# Antibody substitutions against a Moraxellaceae JAB domain-containing protein

Target, a JAB domain-containing protein from Moraxellaceae: MIDKELVFQAQDQSLVVISTEVANVLVSYRQLSDSSQESAGVLIGERRGVHMIIKMLSEPSHWDIRSRFMVDRVSKHHQKAVDNAFKKSNGEWHYLGEWHTHPEDVPKPSMTDYSSWHKNLTSDHPLILIIVGRTQFWVGKKINSRIEVLQIKA

Starting Fv, with the heavy (HC) and light (LC) chains each numbered sequentially: VH: EVQLLESGGGLVQPGGSLRLSCAASGIDFEDFFIMYWVRQAPGKGLEWIGSIQNFPEPDTYYADSAKGRFTISRDNSKNTLYLQMNSLRAEDTAVYYCARGGPETDFAFDLWGQGTLVTVSS VL: DIQMTQSPSSLSASVGDRVTITCQASESVDSNFFAWYQQKPGKAPKLLIYRASTLQSGVPSRFSGSGSGTDFTLTISSLQPEDFATYYCQQIDESREPWVTFGGGTKVEIK

Backbone model:
């Protein structure tokens, strides 16, 4: 179990903060056996200047196609989660990006991941990309076509 | 616009070494893409030699024909890709191309250099 | 290894002809990472089609690609003088060694 927030840092000193609650949900989706399926969802939270704070996420439902590529286009509960969070936060919480799982211990994006992000994530605002491996997270910050890999802050 | 230019080809004896360069212009090597080396023996088809991925560290991958003899590296400050070729053999004689693949074309080789000739002969 | 077999290895055709080139993979390949290239003598290859059927920017609409799994086809609906070249199919699969395999090529010559 994770007992505190996780903080990742970009080269420009901006921070991406994953709340304790979100971090524990992400860890609960790790692909720990050969039969584990990929899970995916969206990240929701607030922008504080150049910093971003992930406050909640959407989770797969049994109606989801358990493929990251279908999350934003076919499942209405992910979009509804974004809409509800925006409304309840009086406009302070927004879509911040996406997460998905990989079966390896130390994850890295595949060609398919990069192509999907390029195709589907076209916002001018920075977006957070999280890949949940069996032992580590991979966290990236996408600005237009460029992705920076973030390092955990010691 | 984005351009790739190979250099460093020439005549070398069997067992020798040669270092090829691929200079990129109009491209930021910090953007997401994969660089490739491909060779073509005279009158023959295309053979993939290896790839170097951009993130998080430049991981390299090689064809069996290159493993243990060739090394791909990059210098992001110079926007340059390298192919170090050691223990060269006559069958390594070819035009060597560098190429790029980005996510917009699912990493198909959407940009190629003009090629540089390597001749391995006694 | 995935082997890519192109047919025919060469053909002769006239301007205006419909030309069909096939590429057969020894194992099923991901259509998203299947491409076709054109190469003229003394020049580097050029990307024609990616994702098996998507035309690269600037490629004339007379070129088309189709197929999935193991069988892929490049079609030139009405051959033009500038289309006499060698054509290569390609697959990419980062989970395999080798990552990238090209077909042996199909040379299209003037009749």
């Amino acid at each position: 179990m994770i007992d505190k927030e996780l903080v990742f840092q970009a080269q420009d000193q901006s921070l991406v903060v994953i709340s304790t609650e979100v971090a524990n949900v992400l860890v609960s989706y790790r692909q720990l056996s050969d039969s584990s399926q990929e899970s995916a969802g969206v990240l929701i939270g607030e922008r504080r200047g150049v910093h971003m704070i992930i406050k909640m996420l959407s989770e797969p439902s049994h109606w989801d196609i358990r493929s990251r590529f279908m999350v934003d286009r076919v499942s209405k509960h992910h979009q509804k989660a974004v809409d509800n969070a925006f409304k309840k936060s009086n406009g302070e919480w927004h879509y911040l990006g996406e997460w998905h799982t990989h079966p390896e211990d130390v994850p890295k994006p595949s060609m398919t991941d990069y192509s999907s992000w390029h195709k589907n994530l076209t916002s001018d605002h920075p977006l957070i990309l999280i890949i949940v491996g069996r032992t580590q997270f991979w966290v990236g910050k996408k600005i237009n076509s460029r992705i920076e890999v973030l390092q955990i802050k010691a | 616009e984005v351009q790739l230019l190979e250099s460093g080809g020439g005549l070398v004896q069997p067992g020798g070494s040669l270092r090829l360069s691929c200079a990129a212009s109009g491209i930021d090597f910090e953007d997401f893409f994969i660089m490739y080396w491909v060779r073509q023996a005279p009158g023959k088809g295309l053979e993939w030699i290896g790839s170097i991925q951009n993130f998080p560290e430049p991981d390299t991958y090689y064809a069996d024909s290159a493993k243990g003899r060739f090394t791909i590296s990059r210098d992001n400050s110079k926007n340059t890709l390298y192919l170090q070729m050691n223990s060269l053999r006559a069958e390594d004689t070819a035009v060597y191309y560098c190429a790029r693949g980005g996510p917009e074309t699912d990493f198909a080789f959407d940009l190629w250099g003009q090629g540089t000739l390597v001749t391995v002969s006694s | 290894d995935i082997q890519m077999t192109q047919s025919p290895s060469s053909l002769s055709a006239s301007v205006g002809d419909r030309v069909t080139i096939t590429c057969q993979a020894s194992e099923s390949v991901d259509s998203n990472f299947f491409a076709w290239y054109q190469q003229k003598p003394g020049k580097a290859p050029k990307l024609l089609i990616y994702r098996a059927s998507t035309l690269q920017s600037g490629v004339p609409s007379r070129f088309s690609g189709s197929g999935s799994g193991t069988d892929f086809t490049l079609t030139i609906s009405s051959l033009q003088p500038e289309d006499f070249a060698t054509y290569y199919c390609q697959q990419i699969d980062e989970s395999r060694e080798p990552w990238v395999t090209f077909g042996g090529g199909t040379k299209v010559e003037i009749k």

Nothing here was tested at the bench; all structures and effects on binding are computed.

## Round 1

HC P56R + E104F + F107W changes three contacts: Pro56 in CDR-H2 rests on target Val149, while in CDR-H3 Glu104 meets target His118 and Phe107 meets target Met111 and Tyr114. The combination is predicted to impair binding severely. No reliable pose emerges. All three replacements are larger, so crowding is plausible, but none can be singled out.

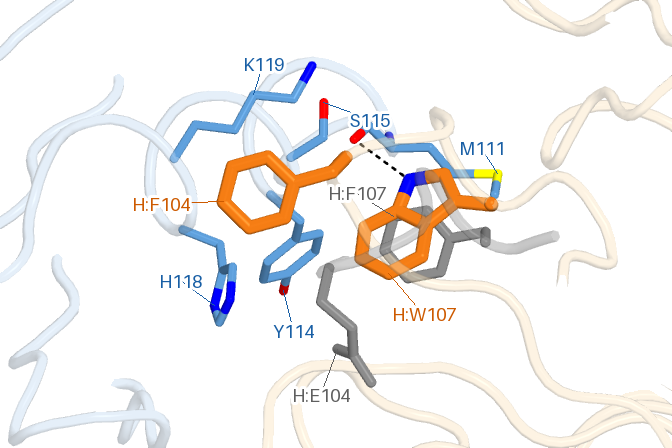
HC F107W and E104F near Met111, Tyr114 and His118, with old side chains gray, new ones orange and target residues blue. The close-ups each come from a single predicted structure, whose polar contacts are dashed; the discussion ignores those that don't recur across predictions.

## Round 2

HC E30D shortens a CDR-H1 acid that lies against target Arg146. This is predicted to be harmless, though no gain, and the parent stays. Asp30 only grazes the arginine, suggesting that the glutamate's packing contributes little.

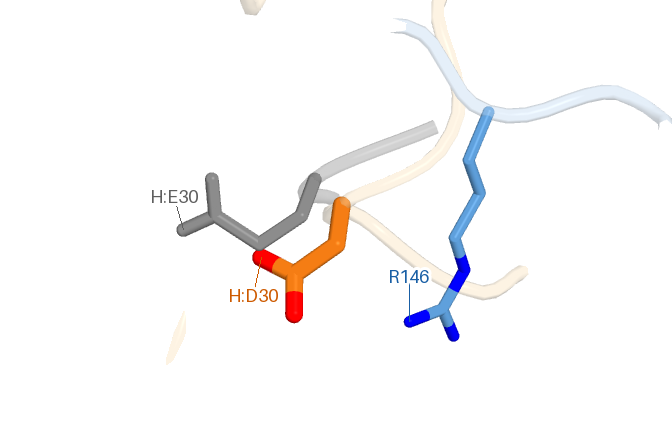
HC E30D beside target Arg146.

## Round 3

LC E94P replaces a CDR-L3 glutamate that contacts target Ser110 and Met111 and hydrogen-bonds to the Met111 backbone. Binding is predicted to weaken sharply, and the model cannot settle on a pose. Proline has no polar side chain and restricts the backbone, so it probably forfeits the hydrogen bond and may distort the loop.

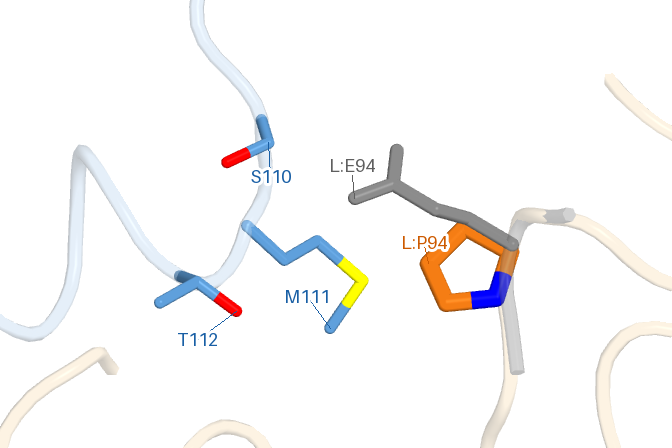
LC E94P with target Ser110, Met111 and Thr112.

## Round 4

HC F32N + F107E + LC I92V alters three nonpolar residues. HC Phe32 in CDR-H1 touches target Tyr114, LC Ile92 in CDR-L3 touches target Met111, and HC Phe107 touches both. The set is predicted to be very harmful, with no dependable placement of the antibody. Trading two rings for polar groups and trimming the isoleucine likely strips cover from this hydrophobic patch.

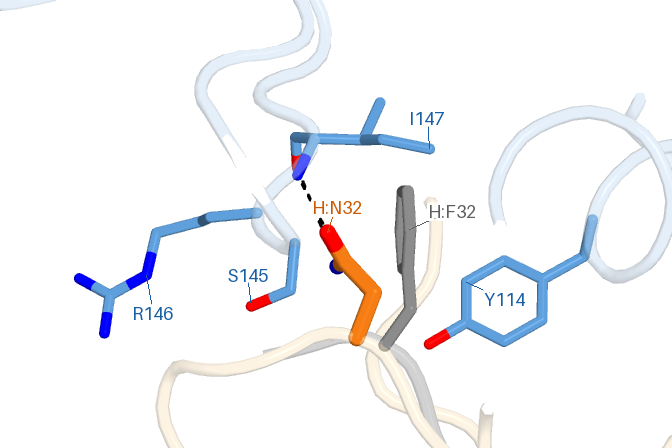
HC F32N near target Tyr114, Ser145, Arg146 and Ile147.

## Round 5

HC P103E puts an acid in place of the CDR-H3 proline lying on target His118. It is predicted to impair binding. The pose is uncertain, so there are no new contacts to read, but a carboxylate may be costly to shield from water here.

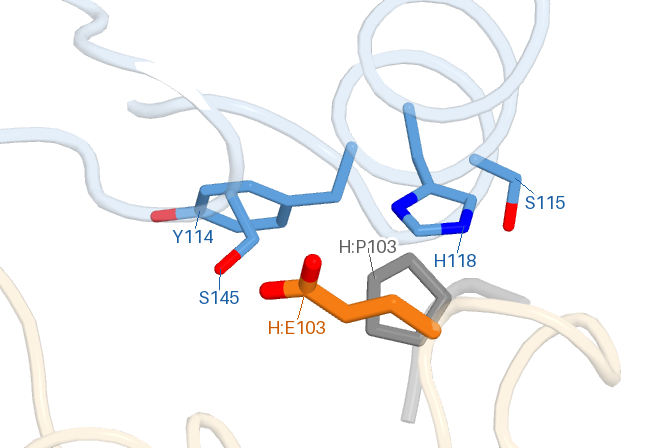
HC P103E laid onto the parent's pose, near target Tyr114, Ser115 and His118.

## Round 6

HC F32M exchanges the ring on target Tyr114 for a flexible thioether. Predicted binding is essentially unchanged, and the parent is retained. Met32 holds no consistent contact, so this parent seems able to spare the ring.

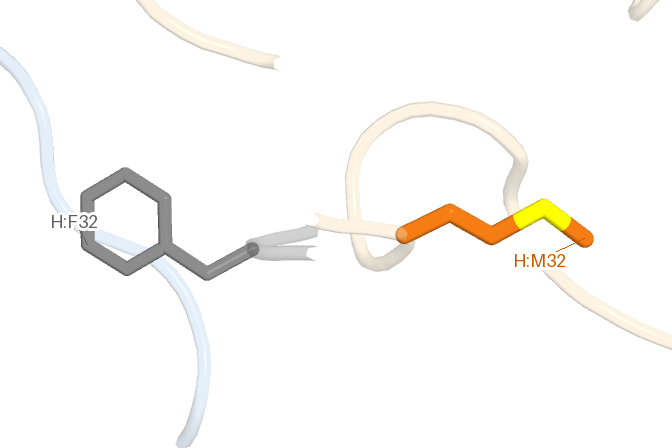
HC F32M with the parent laid onto the new pose, where no target residue is near enough to draw.

## Round 7

HC E30Y swaps the glutamate against target Arg146 for an aromatic residue. The substitution is predicted to improve binding and becomes the parent. Tyr30 lies against the arginine, and HC Phe55 in CDR-H2 gains contacts with target Tyr114 and Trp138. An aromatic face suits a flat, cationic guanidinium, although the benefit could equally come from Phe55.

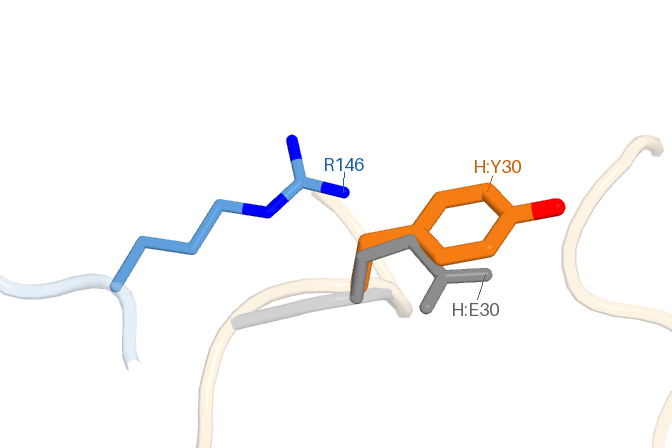
HC E30Y beside target Arg146.

## Round 8

In HC D28E + P103H + LC W99F, the old residues are HC Asp28, now only brushing target Arg146, HC Pro103 on target His118, and LC Trp99 of CDR-L3 on target Met111. Together the substitutions are predicted to weaken binding greatly. Each replacement keeps its predecessor's contact, while HC Phe107 gains target Ser115 and HC Phe55 loses target Trp138. These modest shifts do not explain so large a drop.

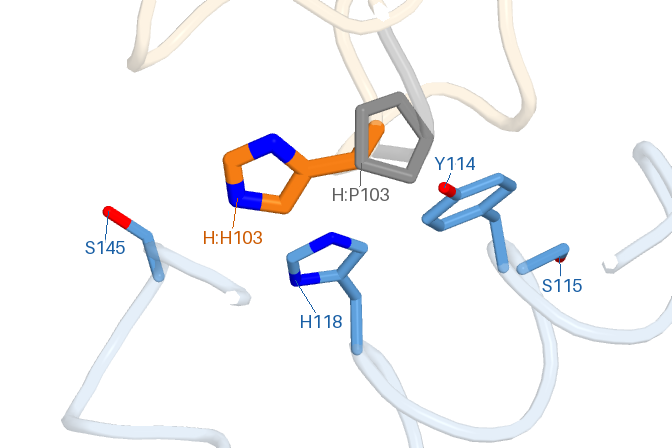
HC P103H among target Tyr114, Ser115 and His118.

## Round 9

HC Y30D + D31V + LC P98N removes the tyrosine on target Arg146, a neighbouring aspartate that skims target Ser145 and Arg146, and a CDR-L3 proline with no regular partner. The trio is predicted to be helpful and is carried forward.

HC Asp30 forms a salt bridge with target Arg146, HC Val31 meets Ser145, and LC Asn98 reaches Met111. LC Glu94 adds hydrogen bonds to target Ser110 and to both the side chain and backbone of Thr112. HC Phe55 gives up the contacts gained in round 7, and LC Trp99 leaves Met111. Removing the proline may let CDR-L3 seat better, but the credit cannot be divided, and Asp30 alone brought no gain in round 2.

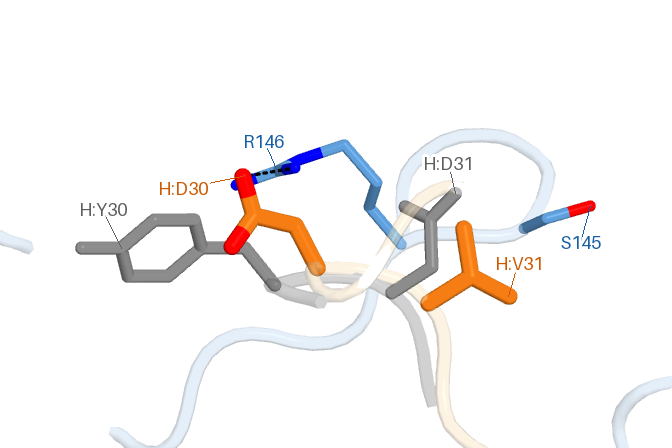
HC D31V and Y30D with target Ser145 and Arg146.

## Round 10

HC F32I + LC I92D + E94P involves the ring on target Tyr114, the isoleucine on target Met111, and the glutamate hydrogen-bonded along target Ser110 to Thr112. A large loss of binding is predicted, and no trustworthy pose is found. E94P was damaging alone in round 3 and may suffice to explain this, though a charge beside the methionine could add to it.

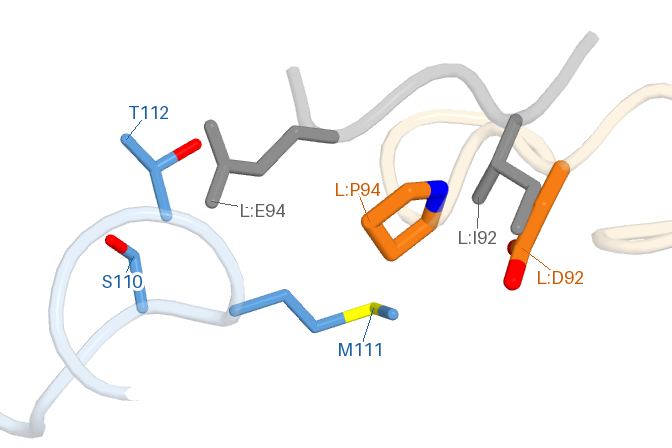
LC E94P and I92D near target Ser110, Met111 and Thr112.

## Round 11

HC P103I replaces the proline, which now touches target Tyr114 as well as His118. This is predicted to strengthen binding greatly, giving a new parent.

Ile103 spans target Tyr114, Ser115 and His118. HC Pro56 also reaches Tyr114, and the backbones of HC Phe29 and Asp30 hydrogen-bond to target Arg146 and Ser145, respectively. Some packing is lost: HC Glu104 from His118, HC Phe107 from Tyr114, and LC Glu94 from Met111. A branched hydrocarbon probably fills this helix face better than proline, without the desolvation cost of the glutamate in round 5.

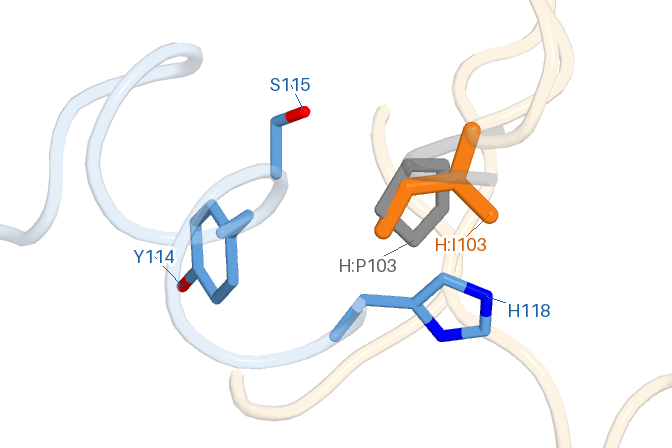
HC P103I with target Tyr114, Ser115 and His118.

## Round 12

LC F33Y adds a hydroxyl to the CDR-L1 ring on target Met111. The change is predicted to be harmless but no advance, and it is not kept. Tyr33 retains Met111 and hydrogen-bonds to the side chain and backbone of target Thr112, while LC Glu94 packs against Ser110 and Met111. The new bonds may merely replace those these groups would make with water.

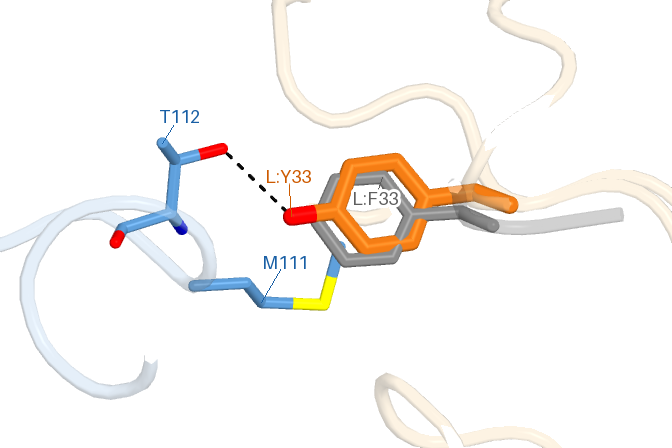
LC F33Y beside target Met111 and Thr112.

## Round 13

HC D30N neutralizes the aspartate, which now leans on target Arg146 and bonds through its backbone to target Ser145. No real change in binding is predicted, so the parent stands. Asn30 keeps the arginine contact but loses the hydrogen bond, suggesting that neither the charge nor that bond is essential.

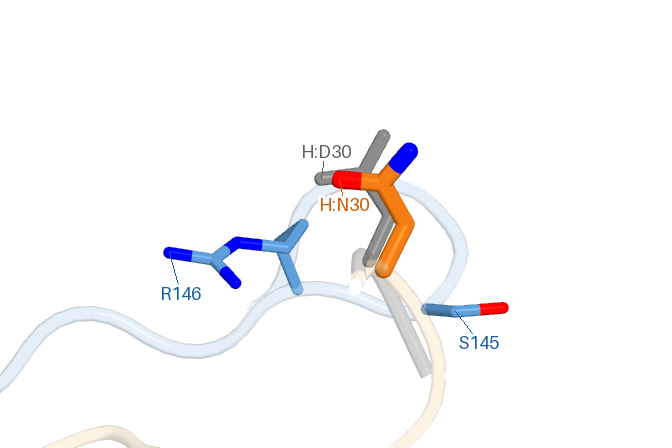
HC D30N with target Ser145 and Arg146.

## Round 14

LC R51E reverses the charge of a CDR-L2 arginine sitting close to target Lys119, which is also positive. The reversal is predicted to be harmful. Glu51 finds no lasting partner, and the backbone bond from HC Asp30 to target Ser145 disappears. The contacts do not really explain the loss; the arginine may support neighbouring loops.

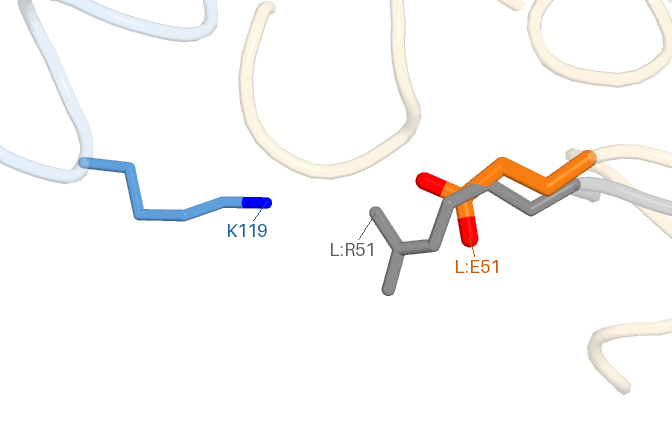
LC R51E near target Lys119.

## Round 15

HC F32M again replaces the ring on target Tyr114, now in a parent carrying HC Ile103. In this setting it is predicted to weaken binding. Met32 touches Tyr114 and HC Phe107 regains it, but HC Asp30 loses its backbone bond to target Ser145. Given round 6, the ring seems to matter more in the remodelled interface, perhaps by bracing CDR-H1.

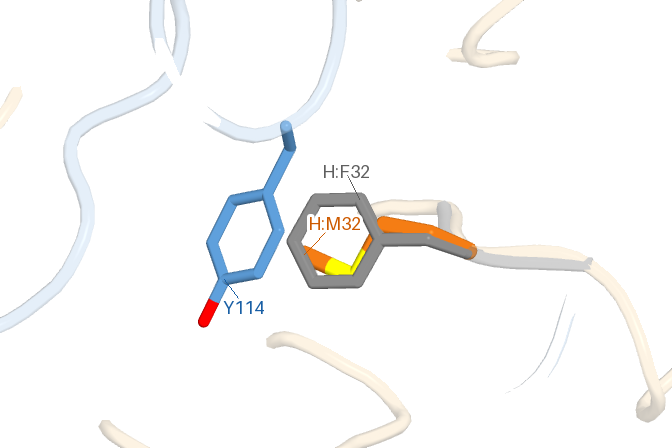
HC F32M beside target Tyr114.

## Round 16

HC F32L puts a branched aliphatic side chain in place of the same ring on target Tyr114. Binding is predicted to be badly impaired. Leu32 makes no persistent contact, and both CDR-H1 backbone bonds, to target Ser145 and Arg146, are lost, although LC Glu94 packs more extensively along Ser110 to Thr112. Hydrophobicity alone appears insufficient: leucine may lack both the ring's flat face and methionine's reach.

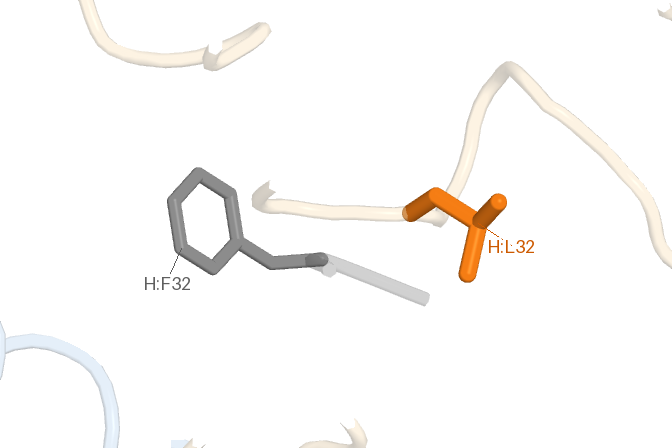
HC F32L with the parent laid onto the new pose, where no target residue lies within drawing distance.

## What the predictions favor

The best design is the one from round 11, carrying HC E30D + D31V + P103I + LC P98N. It has a confidently modelled interface and is predicted to bind far better than the starting antibody.

Final sequence: VH: EVQLLESGGGLVQPGGSLRLSCAASGIDFDVFFIMYWVRQAPGKGLEWIGSIQNFPEPDTYYADSAKGRFTISRDNSKNTLYLQMNSLRAEDTAVYYCARGGIETDFAFDLWGQGTLVTVSS VL: DIQMTQSPSSLSASVGDRVTITCQASESVDSNFFAWYQQKPGKAPKLLIYRASTLQSGVPSRFSGSGSGTDFTLTISSLQPEDFATYYCQQIDESRENWVTFGGGTKVEIK

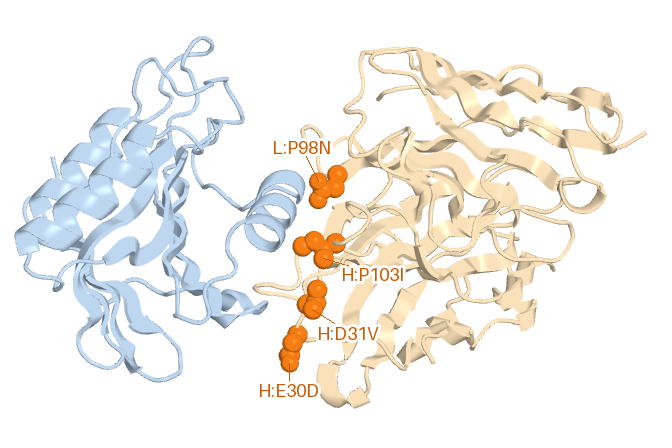
The final complex, with the target pale blue, the antibody pale orange and side chains that differ from the start as orange spheres.

The predictions favor nonpolar cover on the target helix bearing Met111, Tyr114 and His118. Isoleucine at HC 103 gives the clearest single gain, and phenylalanine is the best residue tried at HC 32 once that isoleucine is present. Target Met111 is surrounded by HC Ile34 and Phe107 and LC Phe33, Ile92 and Asn98. HC Phe55 and Pro56 cover the target strand from Arg146 to Val149.

Polar contacts frame this core. LC Glu94 hydrogen-bonds to target Met111 and Thr112, the CDR-H1 backbone engages target Ser145 and Arg146, and HC Asp59 and Asp106 pair with target Lys108 and Lys119, though those two aspartates were never varied. HC 30 is permissive, accepting acid, amide or aromatic side chains in the parents tested.

The models argue against proline at LC 94, glutamate at HC 103 or LC 51, and methionine or leucine at HC 32 in the final design. Combinations that put charge into the cover over target Met111 also fare poorly, and neither an extra hydrogen bond nor the removal of an apparent repulsion guarantees a predicted gain.